The binder covers a surface of a HIRAN domain-containing protein from Flavobacteriia where strands, helices and loops meet. Nonpolar side chains line much of this site, with polar and charged ones alongside.

Target sequence: MNRIDFIKSLGLASTGLILPTNLLGKSLVKIYDNYIRGVQYYQYSRVKELLKEGDTLLLKHEKENIYDAFAVEVYYQEYKLGYLPAYENIVIANMLDANVELTTQVSQHNPKDAYQSIAVEVFAELITPTPQLFTALQNARASDAEDLYRQGY

Starting minibinder, 67 residues: NPFIDESDRLLRRVDRLEAAGVDQDWVDALRKLIRRVKADVKRSGNRFAVRYRQLLRVFAFFIETLQ

Backbone model:
């Protein structure tokens, strides 16, 4: 039994008992950038004058969404701003489910542009591969791609 | 195909990690995941380019970390 099989068999992930200590600290890997969608339909108007470039946003996988199984909501504090673009959200949704730490920041704020009001950059905070991260990356495979049209995208 | 080309570049880097004595468990995991991207591209083409790019960026980071 190799170490990965042993880790999976015990359900132990990210423990110091099985993995060597990493020689470097955390690294941020930019994995995505785009404009938030649906901004006109949620709570942006309440925070429009507060939102600035560099502000931290929160991502939430909306698992109950019947139109997009991988829908990712975007929040400024408690205020919902919209969603990440459909068809581009699967990897991030799976990372969120696997508890990968993501840092999301406002990269542009264009309050006079109704179409492109808020641009974001998403960074994954990666140290070492874990079984949960492997599972999340495996779940982002092409079989989900064939179902996207049936889910209303 | 750019995703096949990038996957092949990453697989060659994994071969160099193996030759340098990097832990075989990490080498095997990276190979498996990169080969899966290749298989998905062959099955679905470039339809899911953003997904492939995200995955390959993560794998490139892991390879960099293990060097």
């Amino acid at each position: 039994m190799n170490r990965i099989d042993f880790i999976k068999s015990l359900g132990l992930a990210s423990t110091g008992l099985i993995l060597p200590t990493n020689l470097l600290g955390k690294s941020l890997v930019k994995i995505y950038d785009n404009y938030i969608r649906g901004v006109q339909y949620y709570q942006y108007s309440r925070v429009k004058e507060l939102l600035k470039e560099g502000d931290t946003l929160l991502l939430k996988h909306e698992k109950e969404n019947i139109y997009d199984a991988f829908a990712v909501e975007v929040y400024y504090q408690e205020y919902k701003l919209g969603y990440l673009p459909a068809y581009e959200n699967i990897v991030i949704a799976n990372m969120l489910d696997a508890n990968v730490e993501l840092t999301t920041q406002v990269s542009q704020h264009n309050p006079k542009d109704a179409y492109q009001s808020i641009a974001v950059e998403v960074f994954a905070e990666l140290i070492t591969p874990t079984p949960q991260l492997f599972t999340a990356l495996q779940n982002a495979r092409a079989s989900d791609a064939e179902d996207l049209y049936r889910q209303g995208y | 195909n750019p995703f096949i080309d990038e996957s092949d570049r990453l697989l060659r880097r994994v071969d160099r990690l193996e030759a340098a004595g990097v832990d075989q468990d990490w080498v095997d995991a990276l190979r498996k995941l990169i080969r899966r991207v290749k298989a998905d591209v062959k099955r679905s083409g470039n339809r899911f380019a953003v997904r492939y790019r995200q995955l390959l960026r993560v794998f490139a980071f892991f390879i960099e970390t293990l060097q």

All structures and binding outcomes here were computed, and none was measured. Each candidate carried mutations in the template, meaning the best binder up to that point, and was compared with it.

## Candidate 1

The binder changed from L to I at position 33 and E to N at position 64. L33, in helix 2, had rested on target F134; E64, in helix 3, had no lasting contact. The binder was now predicted to bind more readily, and this became the template. The pose shifted, I33 met target L137 and Q138, and binder R51 hydrogen-bonded to the backbone of target S143. N64 stayed uninvolved, suggesting that isoleucine's branched shape mattered, though this pair alone could not show it.

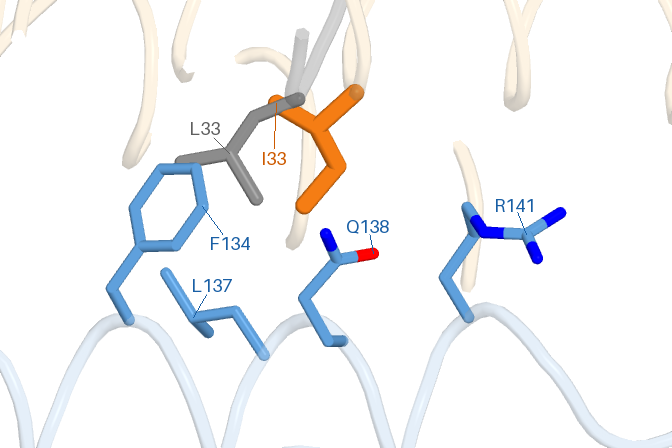
L to I at position 33 near target F134, L137 and Q138, with the old side chain gray, the new one orange and target residues blue. The close-ups each come from a single predicted structure, whose polar contacts are dashed; some don't hold up in repeat predictions, and the text doesn't count them.

## Candidate 2

I to Q at position 33 accompanied Q to V at position 54. I33 had touched target L137 and Q138; Q54, in helix 3, had touched target V91 and hydrogen-bonded to the I31 backbone. Predicted binding worsened sharply. No reliable pose emerged, so the lost nonpolar bulk and the missing amide were only possible causes.

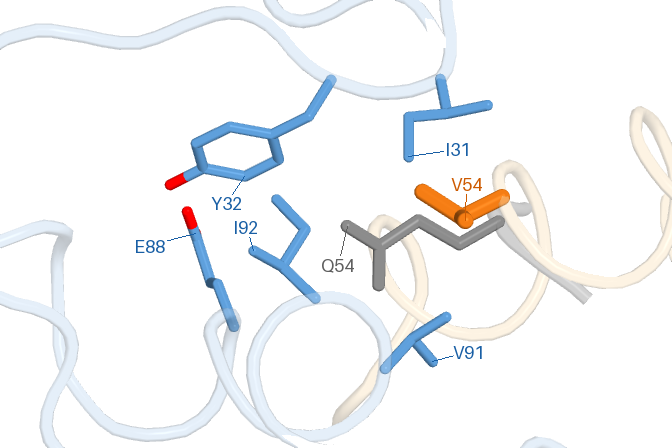
Q to V at position 54, near target I31, Y32 and V91.

## Candidate 3

R to D at position 36 replaced a helix 2 arginine lying against target R141, another positive charge. It was predicted to enhance affinity greatly and entered the template. D36 formed a salt bridge with target R141 and a hydrogen bond with Q138. Turning repulsion into attraction probably explained the gain.

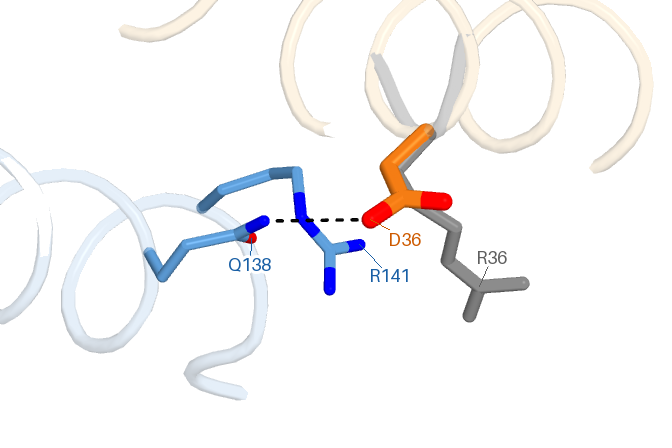
R to D at position 36, near target Q138 and R141, with the old binder overlaid on the new pose.

## Candidate 4

F to I at position 62 removed a helix 3 ring nestled among target L126, P129, L133, F134 and L137. The binder was expected to bind about as before, and the template kept F62. I62 retained target P129, L133 and F134, while binder F59 picked up L137, perhaps compensating.

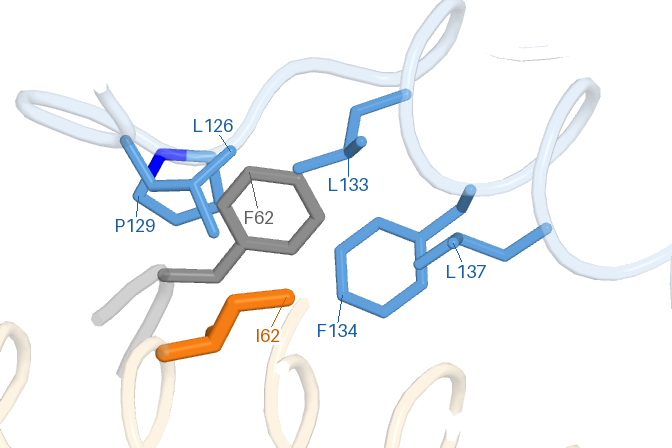
F to I at position 62, near target P129, L133 and F134.

## Candidate 5

D to E at position 36 came with Q to R at position 54. D36 had engaged target Q138 and R141, and Q54 target I31 and V91. The computed binding verdict was much worse. Without a dependable pose, neither the longer acid nor the bulky new positive charge could be singled out.

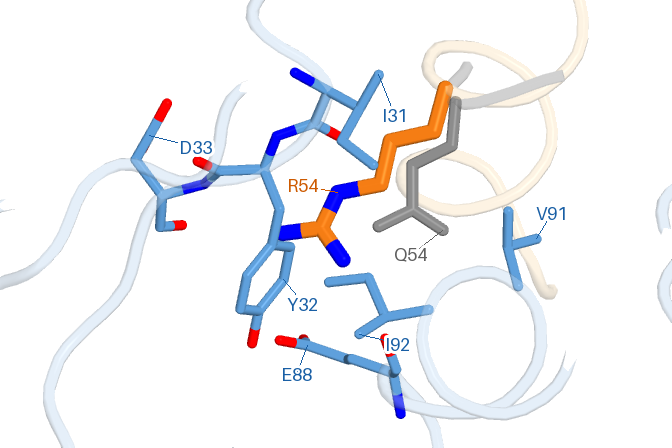
Q to R at position 54, overlaid on the earlier pose near target I31, E88 and V91.

## Candidate 6

I to L at position 33 restored the starting residue where isoleucine had met target L137 and Q138. This was predicted to reduce affinity greatly. L33 touched target F134 and Q138 but missed L137. Since the two side chains are isomers, shape seemed decisive here.

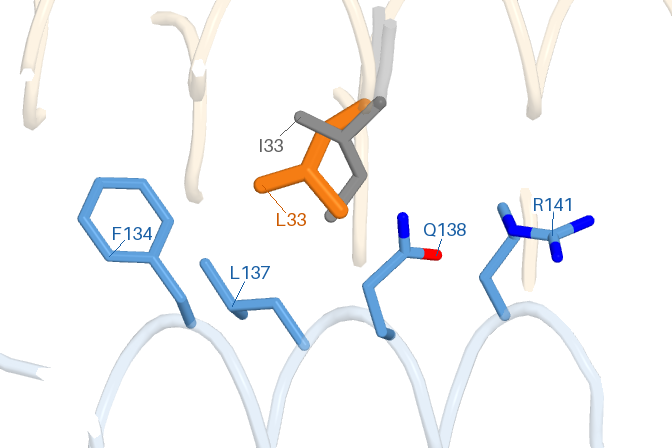
I to L at position 33, near target F134, L137 and Q138.

## Candidate 7

Helix 3 received R to A at position 51 and L to F at position 66. R51 had leaned on target V91 and hydrogen-bonded to the R141 and S143 backbone; L66 had touched target P129. The modelled binder now bound far less readily. In a shifted pose, A51 only grazed target V91, while F66 still met P129. Losing arginine's hydrogen bonds was the likelier cause, though it was not isolated.

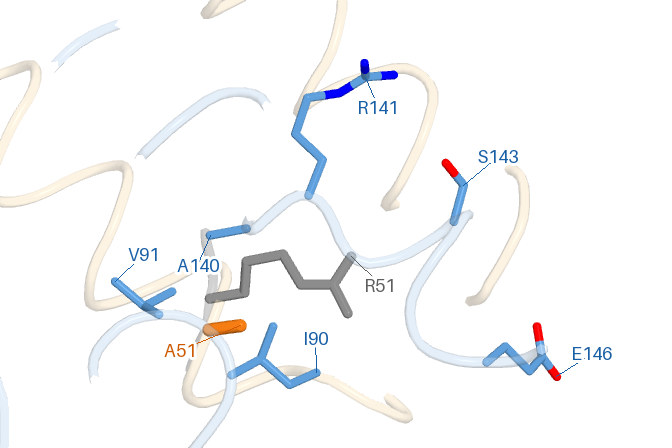
R to A at position 51, near target V91, R141 and S143.

## Candidate 8

D to Y at position 36 replaced the acid that engaged target Q138 and R141. Predicted binding worsened greatly. Y36 lay against target R141 with neither the salt bridge nor the Q138 hydrogen bond, and binder R51 lost both backbone bonds. Touching R141 was apparently no substitute for pairing with its charge.

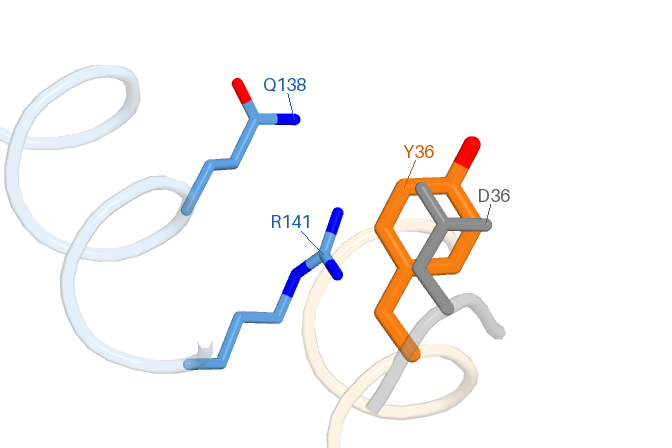
D to Y at position 36, near target Q138 and R141.

## Candidate 9

F to N at position 61 exchanged a helix 3 ring covering target S27, V29 and L126. It was predicted to reduce affinity. N61 kept only target V29 and L126, and a small polar amide probably suited those nonpolar neighbours poorly.

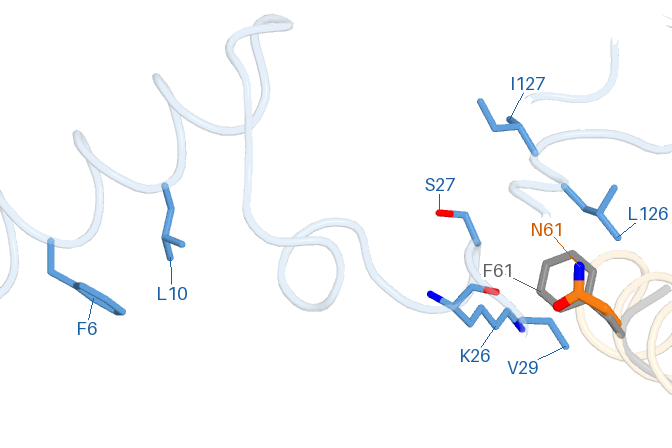
F to N at position 61, near target S27, V29 and L126.

## Candidate 10

L to M at position 55 altered a helix 3 residue seated on target V91, L137 and R141. The binder was now expected to bind far less readily. M55 kept those partners and added target A140, but binder D36 and R51 each lost a hydrogen bond. The longer chain may have disturbed the polar contacts nearby.

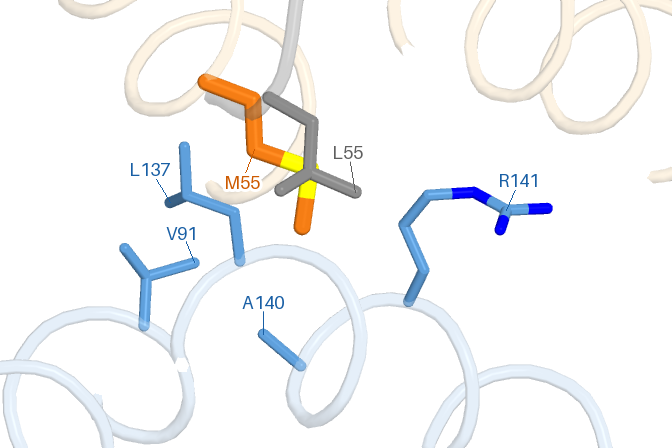
L to M at position 55, near target V91, L137, A140 and R141.

## Candidate 11

T to W at position 65 enlarged a helix 3 residue touching target P129. The computed binding verdict was worse. W65 also reached target T128, but binder W26 lost target T130 and P131, and binder D36 its bond to Q138. Accommodating the large ring may have loosened helix 2.

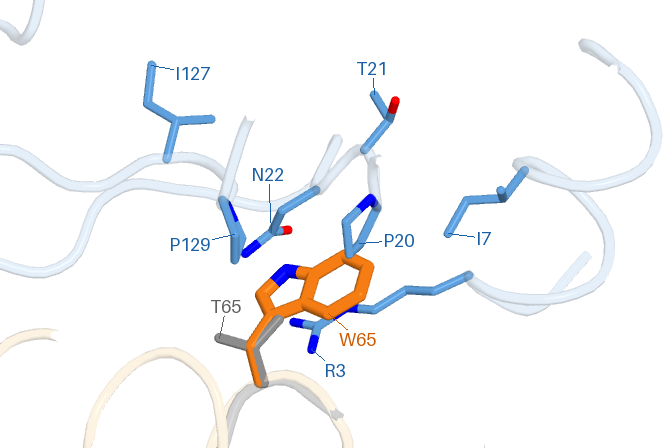
T to W at position 65, near target I127 and P129, with the old binder overlaid on the new pose.

## Candidate 12

R to Q at position 51 accompanied N to V at position 64. R51 had bonded to the target backbone at R141 and S143; N64 had no regular partner. The pair was predicted to reduce affinity sharply. Q51 merely brushed target I90 and V91, and V64 remained unengaged, pointing tentatively to glutamine's shorter reach.

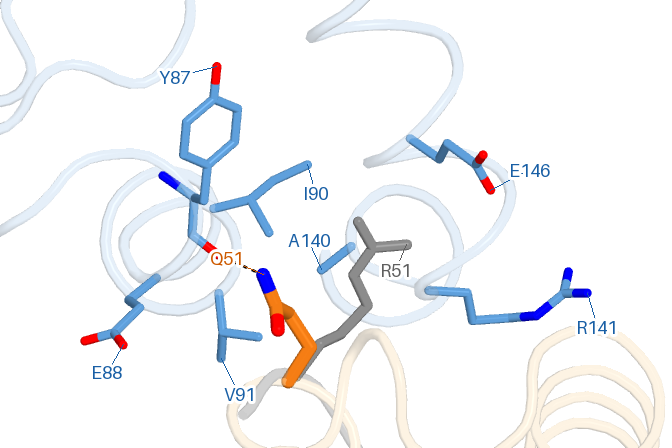
R to Q at position 51, near target I90, V91 and R141.

## Candidate 13

L to K at position 55 put a charge where leucine had met target V91, L137 and R141. The modelled binder bound much less readily. The pose moved, and K55 hydrogen-bonded to the backbone of target L137 but left V91 and R141. That bond probably could not repay the cost of placing a charge in a largely nonpolar spot.

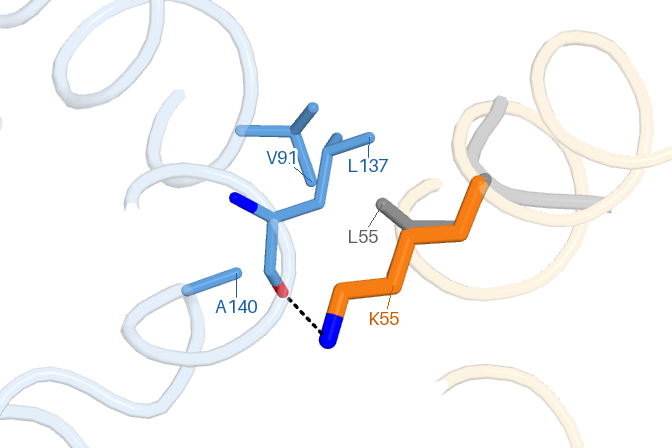
L to K at position 55, near target V91, L137 and A140, with the old binder overlaid on the new pose.

## Candidate 14

R to M at position 51 came with F to Y at position 61. R51 had engaged target V91, R141 and S143, and F61 target S27, V29 and L126. Predicted binding worsened greatly. Y61 kept the ring's contacts and added a bond to the backbone of target L126, whereas M51 retained only V91. Methionine's inability to replace arginine's hydrogen bonds plausibly dominated, though neither mutation was tried alone.

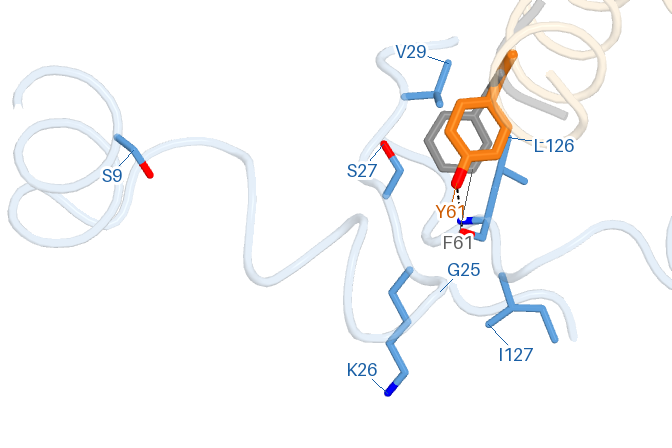
F to Y at position 61, near target S27, V29 and L126.

## Candidate 15

I to V at position 33 was paired with R to V at position 47. I33 had rested on target L137 and Q138; R47, in helix 3, had hydrogen-bonded to target Q151. Together they were predicted to reduce affinity greatly. V33 traded target L137 for F134, as leucine had, and V47 made no lasting contact. Either loss could have mattered.

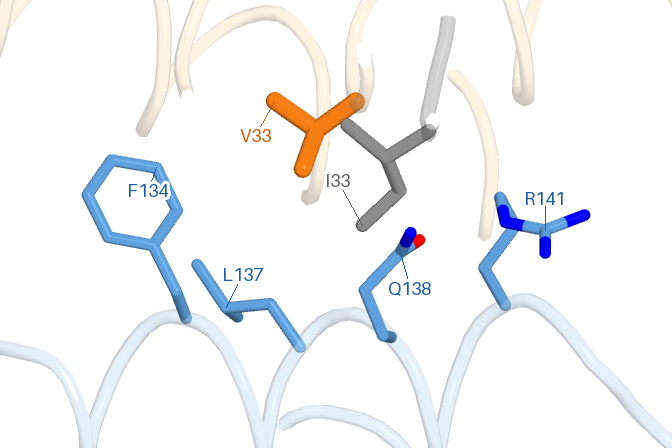
I to V at position 33, near target F134, L137 and Q138.

## Candidate 16

Helix 2 received W to N at position 26 and S to F at position 44. W26 had covered target P129, T130, P131 and F134; S44 had no regular partner. The binder was now predicted to bind more readily, and both mutations entered the template. N26 only skimmed target P129 and F134, while F44 reached target A145. The new nonpolar contact may have outweighed the lost ones, but the contributions were not separated.

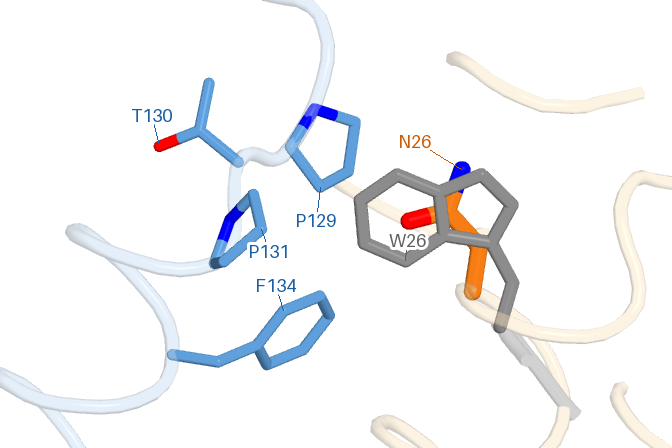
W to N at position 26, near target P129, P131 and F134.

## Candidate 17

F to I at position 61 replaced the ring, which by then touched target S27, V29, E125 and L126. Computed binding improved, and I61 joined the template. It met target V29, L126 and I127, while binder Q54 gained a bond to the backbone of target E88. Unlike asparagine, isoleucine reduced bulk while staying nonpolar, which probably suited this patch.

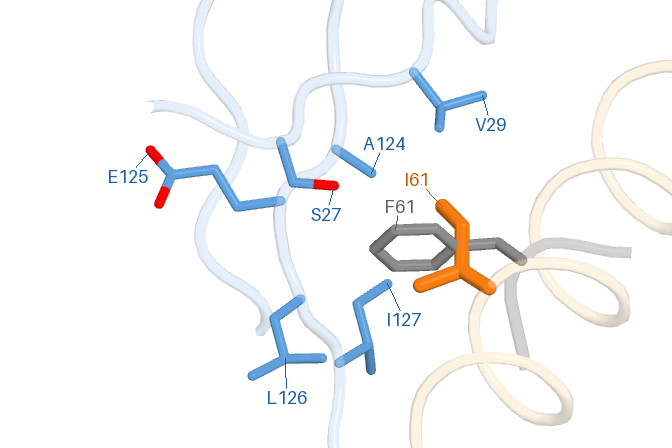
F to I at position 61, near target V29, L126 and I127.

## Candidate 18

F to I at position 62 was tried on this newer template, where F62 touched target I127, P129, L133, F134 and L137. It was predicted to enhance affinity and was kept. I62 retained target I127, P129 and L133. Binder D36 regained its salt bridge to target R141, which had lapsed, and binder R43 formed one with target D144, although some other contacts disappeared. The contrast with candidate 4 suggested that the mutation's value depended on its surroundings, perhaps the adjacent I61.

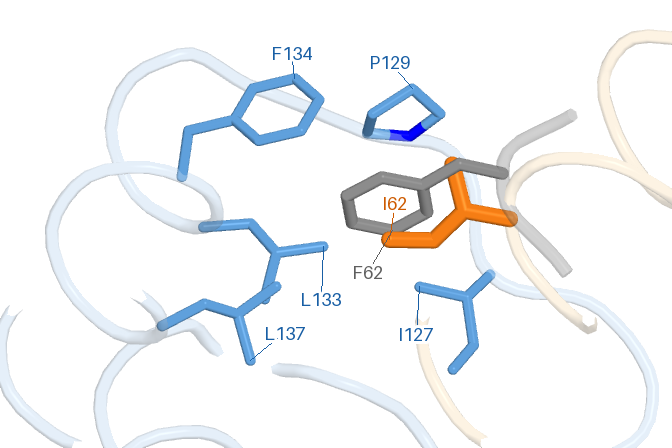
F to I at position 62, near target I127, P129 and L133.

## The resulting design

Candidate 18 ranked best overall, with a confidently modelled interface and predicted binding far better than the start's. It carried N26, I33, D36, F44, I61, I62 and N64.

Final sequence: NPFIDESDRLLRRVDRLEAAGVDQDNVDALRKIIRDVKADVKRFGNRFAVRYRQLLRVFAIIINTLQ

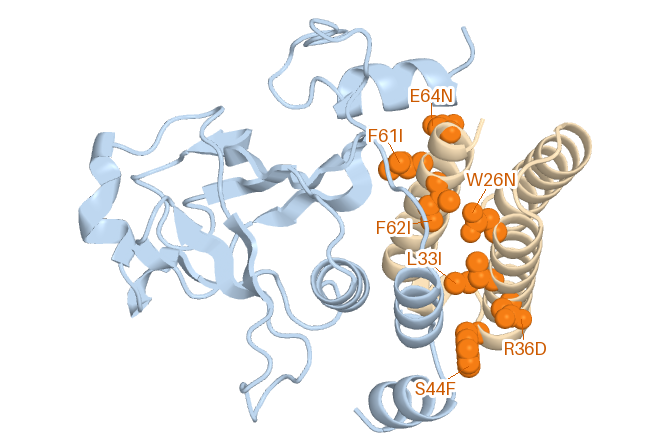
The whole final complex, with the target pale blue, the binder pale orange and side chains that differ from the start as orange spheres.

On binder helix 2, the predictions favored isoleucine at 33, against target L137 and Q138, and aspartate at 36, opposite target R141. Asparagine at 26 and phenylalanine at 44 were favored as a pair. On helix 3, they favored leucine at 55 beside target V91, and compact nonpolar residues at 61 and 62 along the target's L126 to P129 loop, with isoleucine at 62 helping only in the later template. Arginine at 51 and glutamine at 54, which hydrogen-bonded to the target backbone, appeared worth keeping, though both were changed only alongside other mutations.

The predictions disfavored arginine or tyrosine at binder position 36, leucine at 33, methionine or lysine at 55, a small polar residue at 61, and tryptophan at 65. A side chain that touched more of the target was not necessarily a better fit.